Interviewer: How does a small protein grip a surface where greasy side chains lie among charges, hydroxyls and amides? That is the problem on our target, a DUF86 domain-containing protein from Bacteroidota.

Target sequence: MRDERVYMQDIIESIELIFNYIGEKTEFEFSQNLLIQDAVYRSFEIIGEATANLSEEFRQKYPEVEWRLMRAMRNKLAHEYFGISSQTIYNTVQQNLPVLLTKLRHIYLSL

Starting minibinder, 88 residues: SDSPAFYLFKFYIALAAFYEGDEEVGYTREDLVEEGKETLAAFEDHPDKEIKAEVRENLDILENGPLSDDEIVAVAARIQQLYEELAQ

Predicted complex (target, then binder):
């Protein structure tokens, strides 16, 4: 579906932007740079919104991707009560996002 | 397979989404219990037995009584802290 390809491209490009924004920064440097934090948080919001626009049928076809988690993160970064700490975001980007990107690229190439 | 630390992160996000009543994502109490059980399983062979014990304790809170807002907040805070300790 053309719409699914567009949403998947948005997700992949936003993940790539997150890597670019963080670059070589350490966790401490990231925690001190509010401008870069805001850019990373905005990218996660785009990821969550694009994920929400994917059809349920499409998401069920690829259960190896944590679609629900990706959607859930959208609201927690912007919200007040259970915010995700900058340390948690940094660690998630470094440890988990590369595997997710690989999975998403494989799916994207098959569309 | 995903690392044990990733299961702690997933568990935290589920707790937060449930507490905030995010209907679009739709985590239920049963979903929280399932995330907790998956997290506990991810630590079955982990060398730090204290992390497993803490996950078990927090899962017991979710399974076994009236689940107050203060309990959800406390569980979520502890699960995020465990993730941060492990991810270093």
């Amino acid at each position: 579906m053309r719409d699914e390809r567009v949403y998947m491209q948005d997700i992949i490009e936003s993940i790539e932007l997150i890597f670019n924004y963080i670059g070589e920064k350490t966790e401490f440097e990231f925690s001190q740079n509010l401008l870069i934090q805001d850019a990373v948080y905005r990218s996660f919001e785009i990821i969550g919104e694009a994920t929400a626009n994917l059809s349920e049928e499409f998401r069920q076809k690829y259960p190896e991707v944590e679609w629900r988690l990706m959607r859930a993160m959208r609201n927690k970064l912007a919200h007040e009560y259970f915010g995700i700490s900058s340390q948690t975001i940094y660690n998630t980007v470094q440890q988990n996002l590369p595997v997710l990107l690989t999975k998403l690229r494989h799916i994207y190439l098959s569309l | 397979s995903d690392s044990p630390a990733f299961y702690l992160f997933k568990f935290y996000i589920a707790l937060a989404a449930f507490y905030e009543g995010d209907e679009e994502v739709g985590y239920t109490r049963e979903d929280l219990v399932e995330e907790g059980k998956e997290t506990l399983a991810a630590f079955e062979d982990h060398p730090d037995k204290e992390i497993k014990a803490e996950v078990r304790e927090n899962l017991d809170i979710l399974e076994n009584g009236p689940l107050s807002d203060d309990e959800i907040v406390a569980v979520a805070a502890r699960i995020q802290q465990l993730y941060e300790e492990l991810a270093q």

Designer: It has to cover the nonpolar parts and find partners for the polar groups it takes out of water. Every structure and outcome here is a computed prediction about the interface, not a measurement.

Interviewer: Each candidate mutates the reference, meaning the best binder so far. What does Y83F do to the starting design?

Designer: Binder Tyr83, in helix 4, rests against target Thr88 and Asn91 and hydrogen-bonds to Thr92. The candidate is a comparable predicted binder, so the reference stands. Phenylalanine keeps the packing without the hydrogen bonds, suggesting that the hydroxyl adds little.

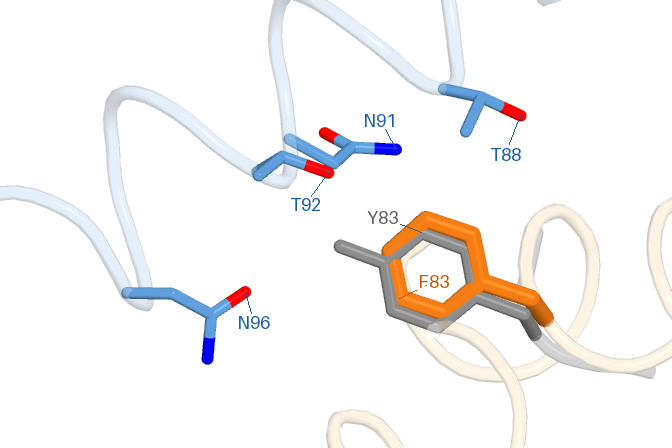
Y83F beside target Thr88, Asn91 and Thr92, with the old side chain gray, the new one orange and target residues blue. These views use one predicted model apiece and draw its polar contacts as dashes; a bond that most other predictions lack is treated as absent in the text.

Interviewer: What about E20R/A76L/Q80I/E84R?

Designer: Binder Glu20, in helix 1, forms a salt bridge with target Lys76. On helix 4, Ala76 touches target Phe82, while Gln80 and Glu84 hydrogen-bond to target Ser85 and Thr88. This is a poorer predicted binder. Arg20 lies against target Asn75 and Leu76 still meets Phe82, but Ile80 and Arg84 only graze the target. Lost polar pairings probably contribute, though no single mutation can be blamed.

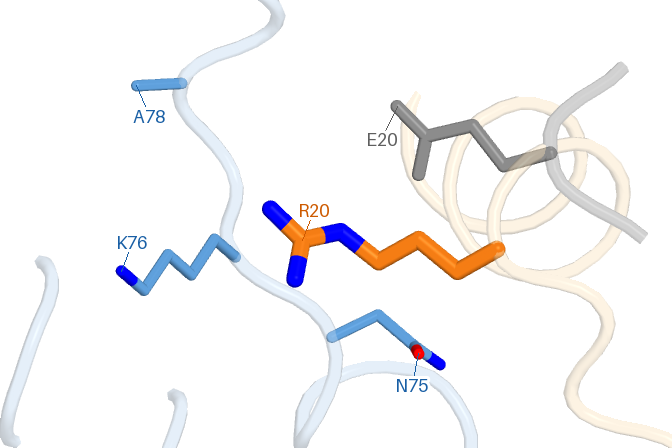
E20R near target Asn75 and Lys76, with the old binder laid onto the new pose.

Interviewer: And Y27D/V73A?

Designer: The binder's loop residue Tyr27 leans on target Arg68, and Val73 in helix 4 on target Tyr81 and Phe82. Together the mutations give a poorer predicted binder. Asp27 scarcely reaches Arg68 despite its opposite charge, and Ala73 only brushes Phe82. Either side chain may simply be too short.

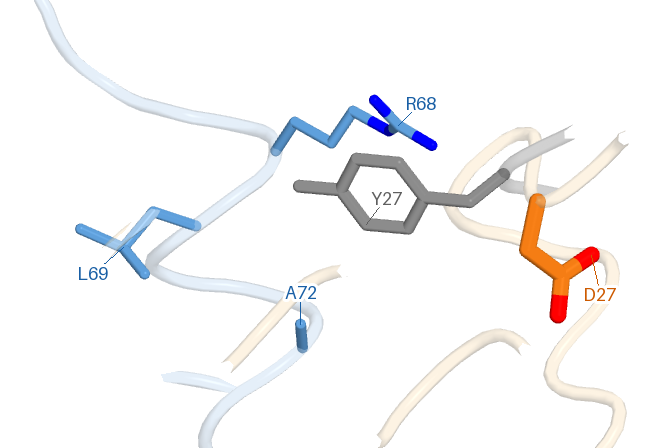
Y27D with target Arg68, Leu69 and Ala72.

Interviewer: How does V73L fare?

Designer: It replaces that same valine against target Tyr81 and Phe82, and predicted binding is about unchanged. Leucine touches only Phe82, so this position's contact with Tyr81 appears dispensable. The starting design remains the reference.

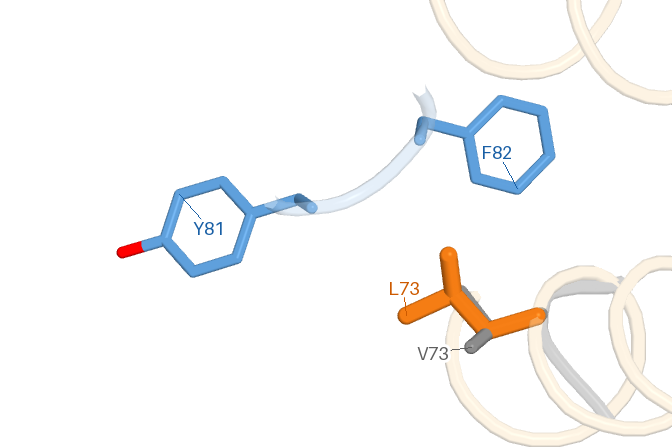
V73L beside target Tyr81 and Phe82.

Interviewer: What happens with L15F/A17L/E24N/A87Q?

Designer: Binder Leu15 and Ala17 lightly touch target Phe82 and Lys76, respectively. The backbones of binder Glu24 and Ala87 hydrogen-bond to target Arg71 and Gln95, and Ala87 also meets target Asn91. The result is a far poorer predicted binder. It cannot be placed reliably on the target, so there are no contacts to explain why.

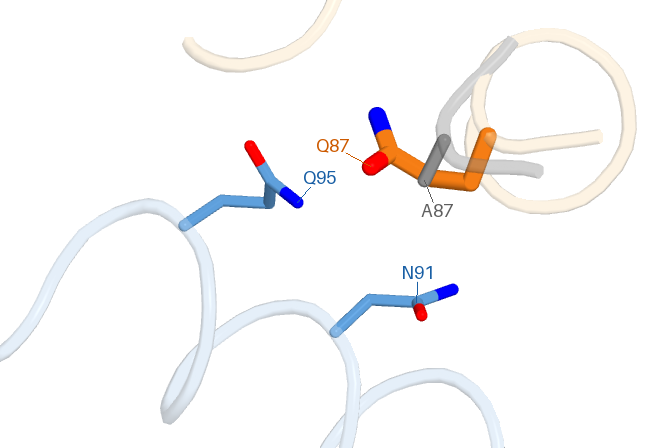
A87Q with target Asn91 and Gln95.

Interviewer: What does A16Y do?

Designer: Binder Ala16, in helix 1, sits against target Lys76 and Phe82. Tyrosine makes a poorer predicted binder. It touches the same residues, but binder Phe9 loses target Thr92, and hydrogen bonds to target Gly83 and Arg68 disappear. The large ring may push neighbouring parts of the interface out of place.

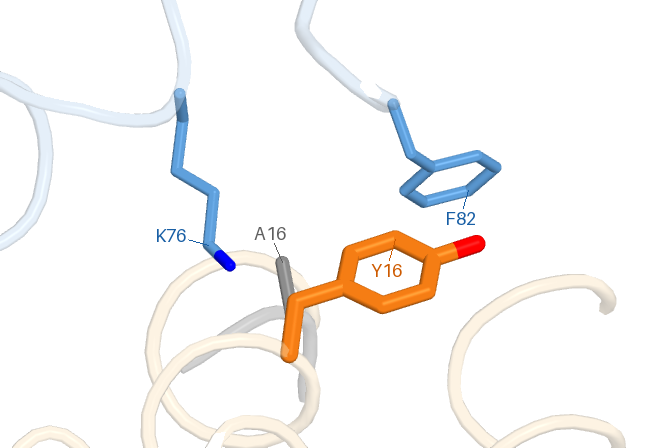
A16Y beside target Lys76 and Phe82.

Interviewer: And A41K/Q80F?

Designer: Binder Ala41, in helix 2, has no lasting contact with the target, while Gln80 hydrogen-bonds to target Thr88 and the backbone of Ser85. This pair is a much poorer predicted binder. Lys41 also stays clear, Phe80 only skims Thr88, and some helix 1 contacts go. A ring cannot replace the amide's hydrogen bonds, which makes Q80F the likelier cause, although it is not isolated.

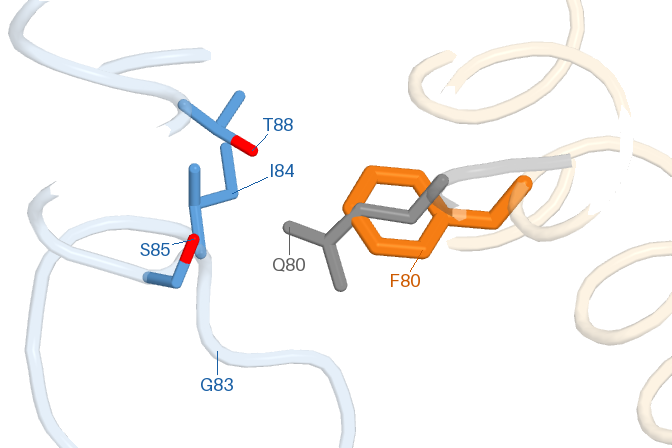
Q80F with target Gly83, Ile84, Ser85 and Thr88.

Interviewer: What comes of E84N?

Designer: Binder Glu84 hydrogen-bonds to target Ser85 and Thr88 and lies against Gln87. The candidate is a better predicted binder and becomes the reference. Asn84 keeps Gln87 and Thr88, and bonds to target Asn91 in place of Ser85. Nearby, binder Gln80 and Tyr83 gain packing on target Thr88 and Thr92. The shorter, neutral amide may let helix 4 settle closer to this polar patch.

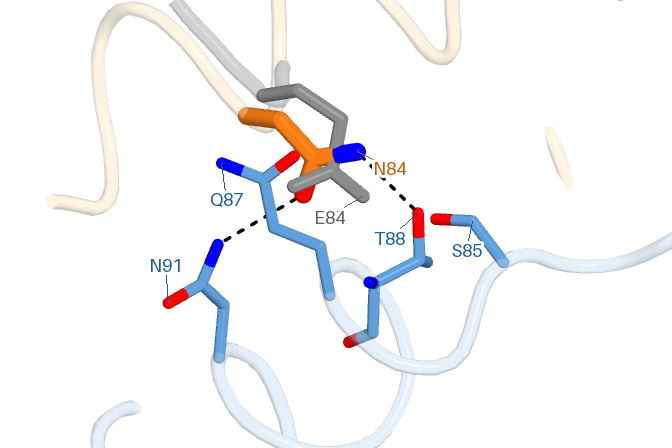
E84N among target Ser85, Gln87, Thr88 and Asn91.

Interviewer: With Asn84 in place, what about V25P/Q80E?

Designer: The binder's loop residue Val25 touches target Arg71 and Ala72, and its backbone bonds to Arg68. Binder Gln80 still engages target Ser85 and Thr88. Out comes a better predicted binder, and both mutations carry forward. Pro25 fits against Arg68, Arg71 and Ala72, while Glu80 hydrogen-bonds to Ser85 and Thr88, though binder Glu24 loses its salt bridges. Proline may steady the loop, and a carboxylate is a good partner for hydroxyls, but their contributions cannot be separated.

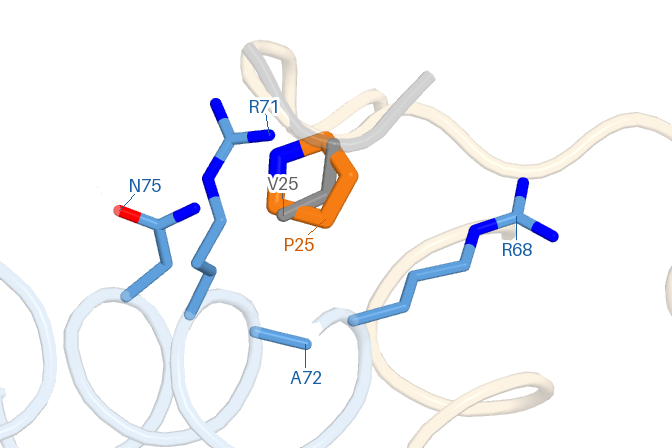
V25P with target Arg68, Arg71 and Ala72.

Interviewer: How does F9L/I13E/E24N/Y27K compare?

Designer: Binder Phe9 and Ile13, in helix 1, cover target Leu69 and Met73 and their surroundings. In the loop, Glu24 grazes target Arg71 and Asn75, and Tyr27 rests on target Arg68 and Ala72. This is a far poorer predicted binder, with no trustworthy bound arrangement. Burying a charge at position 13 could be costly, as could putting lysine near Arg68, but these are chemical inferences only.

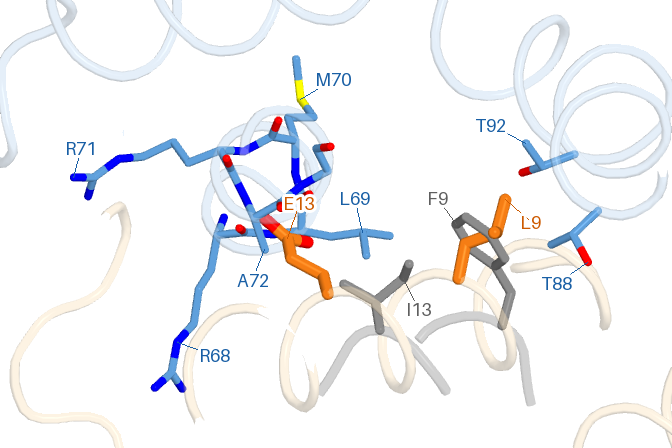
F9L/I13E near target Leu69, Ala72, Met73, Thr88 and Thr92, with the variant laid onto the earlier design's pose.

Interviewer: And D2L/K10A/Y19N/N84E?

Designer: Binder Asp2 and Lys10 form salt bridges with target Lys103 and Glu66. Binder Tyr19 lies on target Tyr81 and Phe82, and Asn84 bonds to target Thr88 and Asn91. The set yields a much poorer predicted binder. Both bridges vanish and the binder shifts, with Phe9 and Ile13 losing some packing. New hydrogen bonds, from Asn19 to target His79 and from Glu84 to target Ser85, apparently do not compensate.

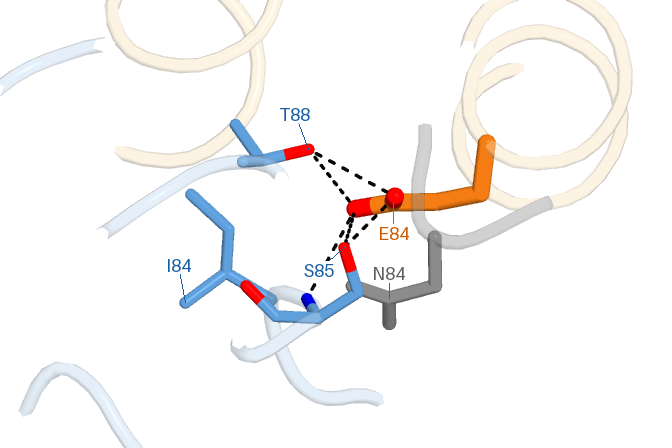
N84E near target Ile84, Ser85 and Thr88, with the old binder laid onto the new pose.

Interviewer: What about P25V/E80F?

Designer: Binder Pro25 sits against target Arg68, Arg71 and Ala72, and Glu80 bonds to target Ser85 and Thr88. Replacing them makes a far poorer predicted binder, whose position on the target is uncertain. Earlier references accommodate Val25, so suspicion falls mainly on Phe80 and its lack of a polar group.

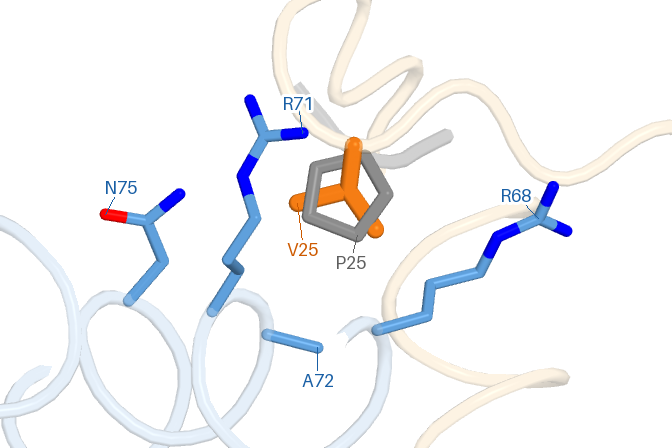
P25V with target Arg68, Arg71 and Ala72.

Interviewer: What does E20Q change?

Designer: In the current reference, binder Glu20 touches target Phe82. The candidate is neither a better nor a poorer predicted binder, and is not kept. Gln20 adds a hydrogen bond to target Lys76, perhaps gaining little because water can serve these groups about as well.

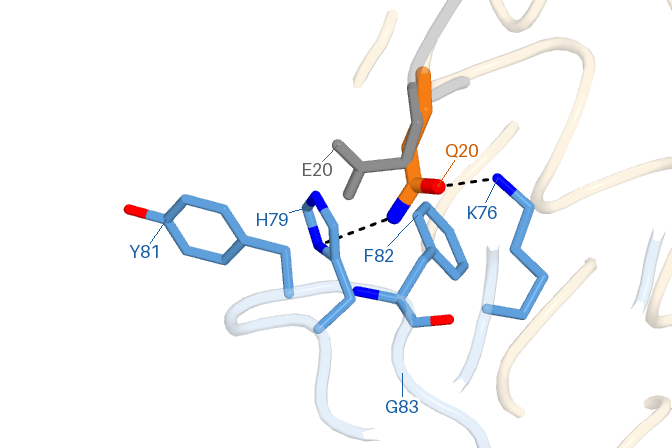
E20Q near target Lys76, His79 and Phe82.

Interviewer: And F11W/E20Q?

Designer: Binder Phe11 makes no persistent target contact, and Glu20 meets Phe82 as before. Predicted binding stays roughly level, leaving the reference in place. Trp11 remains off the interface, which may explain its tolerance, and Gln20 now hydrogen-bonds to target His79.

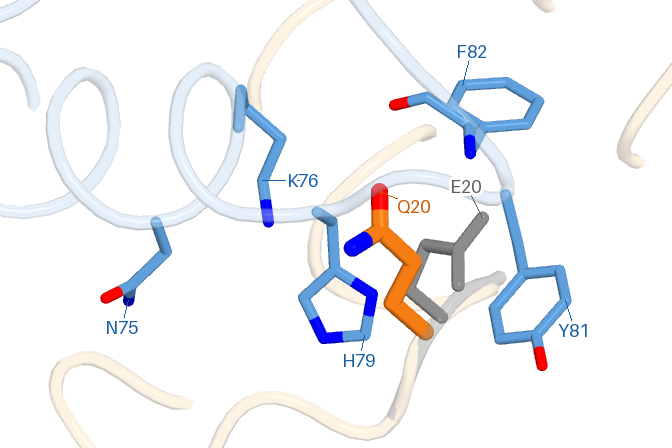
E20Q with target Asn75, Lys76, His79 and Phe82.

Interviewer: How about E20Q/A77S?

Designer: Alongside the same Glu20, this changes binder Ala77, a helix 4 residue without a regular target partner. Again it is a similar predicted binder, and the reference holds. Ser77 finds no partner either, while Gln20 bonds to target Lys76. Glutamate and glutamine seem interchangeable here.

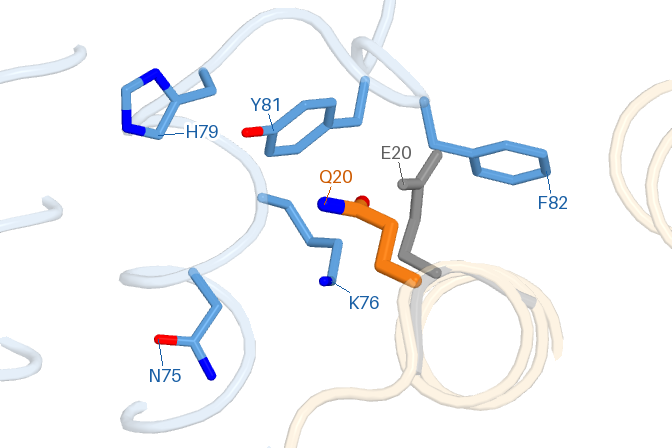
E20Q beside target Lys76, Tyr81 and Phe82.

Interviewer: What happens with Y7H/Y12F/A16V/G65N?

Designer: Binder Tyr7 and Gly65 have no stable target contacts. In the reference, Tyr12 hydrogen-bonds to the backbone of target Gly83, and Ala16 touches target Lys76 and Phe82, with a backbone bond to the lysine. This candidate is a better predicted binder and becomes the reference. Phe12 packs against target Ile84 and Thr88, Val16 rests on Lys76, and His7 and Asn65 stay out of contact. Binder Glu24 also regains salt bridges to target Arg71 and Arg74. The new packing and charge pairing plausibly help, but no mutation is isolated.

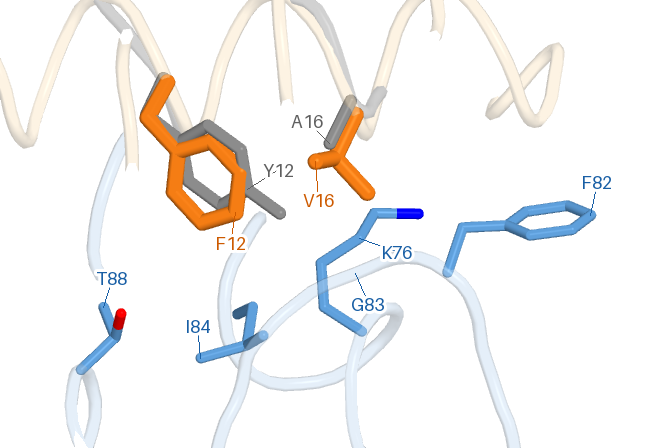
Y12F/A16V with target Lys76, Phe82, Gly83, Ile84 and Thr88.

Interviewer: Which design is best overall?

Designer: That one, carrying Y7H/Y12F/A16V/V25P/G65N/Q80E/E84N. It is a far better predicted binder than the start, and its interface is modelled with confidence.

Final sequence: SDSPAFHLFKFFIALVAFYEGDEEPGYTREDLVEEGKETLAAFEDHPDKEIKAEVRENLDILENNPLSDDEIVAVAARIEQLYNELAQ

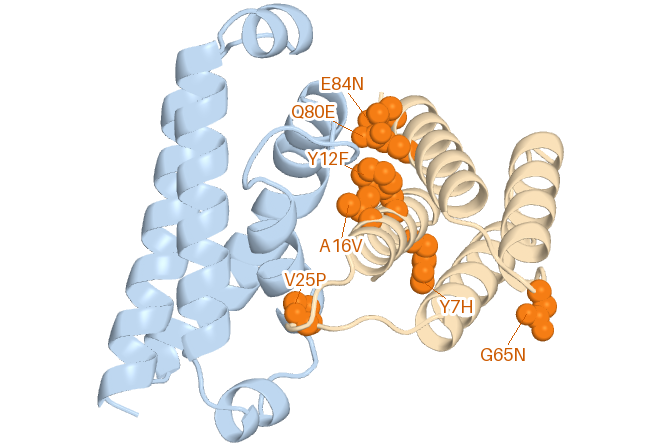
The whole final complex, with the target pale blue, the binder pale orange and side chains that differ from the start as orange spheres.

Interviewer: So what does this target want from a binder?

Designer: The predictions favor a nonpolar face on helix 1, with Phe6, Phe9, Phe12 and Ile13 covering the patch around target Leu69, Met73 and Ile84. At its edges, binder Lys10 pairs with target Glu66 and Tyr19 meets target Phe82. In the binder's loop, Pro25 and Tyr27 supply packing, while Asp22, Glu24 and Asp31 pair with the target's Lys76 and arginines. Much of this rests on modelled contacts and grouped mutations.

On helix 4 they favor hydrogen-bonding side chains facing target Ser85, Thr88 and Asn91: glutamate or glutamine at 80, and asparagine at 84, the only gain traced to a single mutation. Position 83 takes tyrosine or phenylalanine, and conservative swaps at 20 and 73 change little. The predictions argue against tyrosine at 16, where alanine or valine fits. Less directly, they warn against a nonpolar residue at 80, a charge at 13, and trimming the side chains that pack around the rim.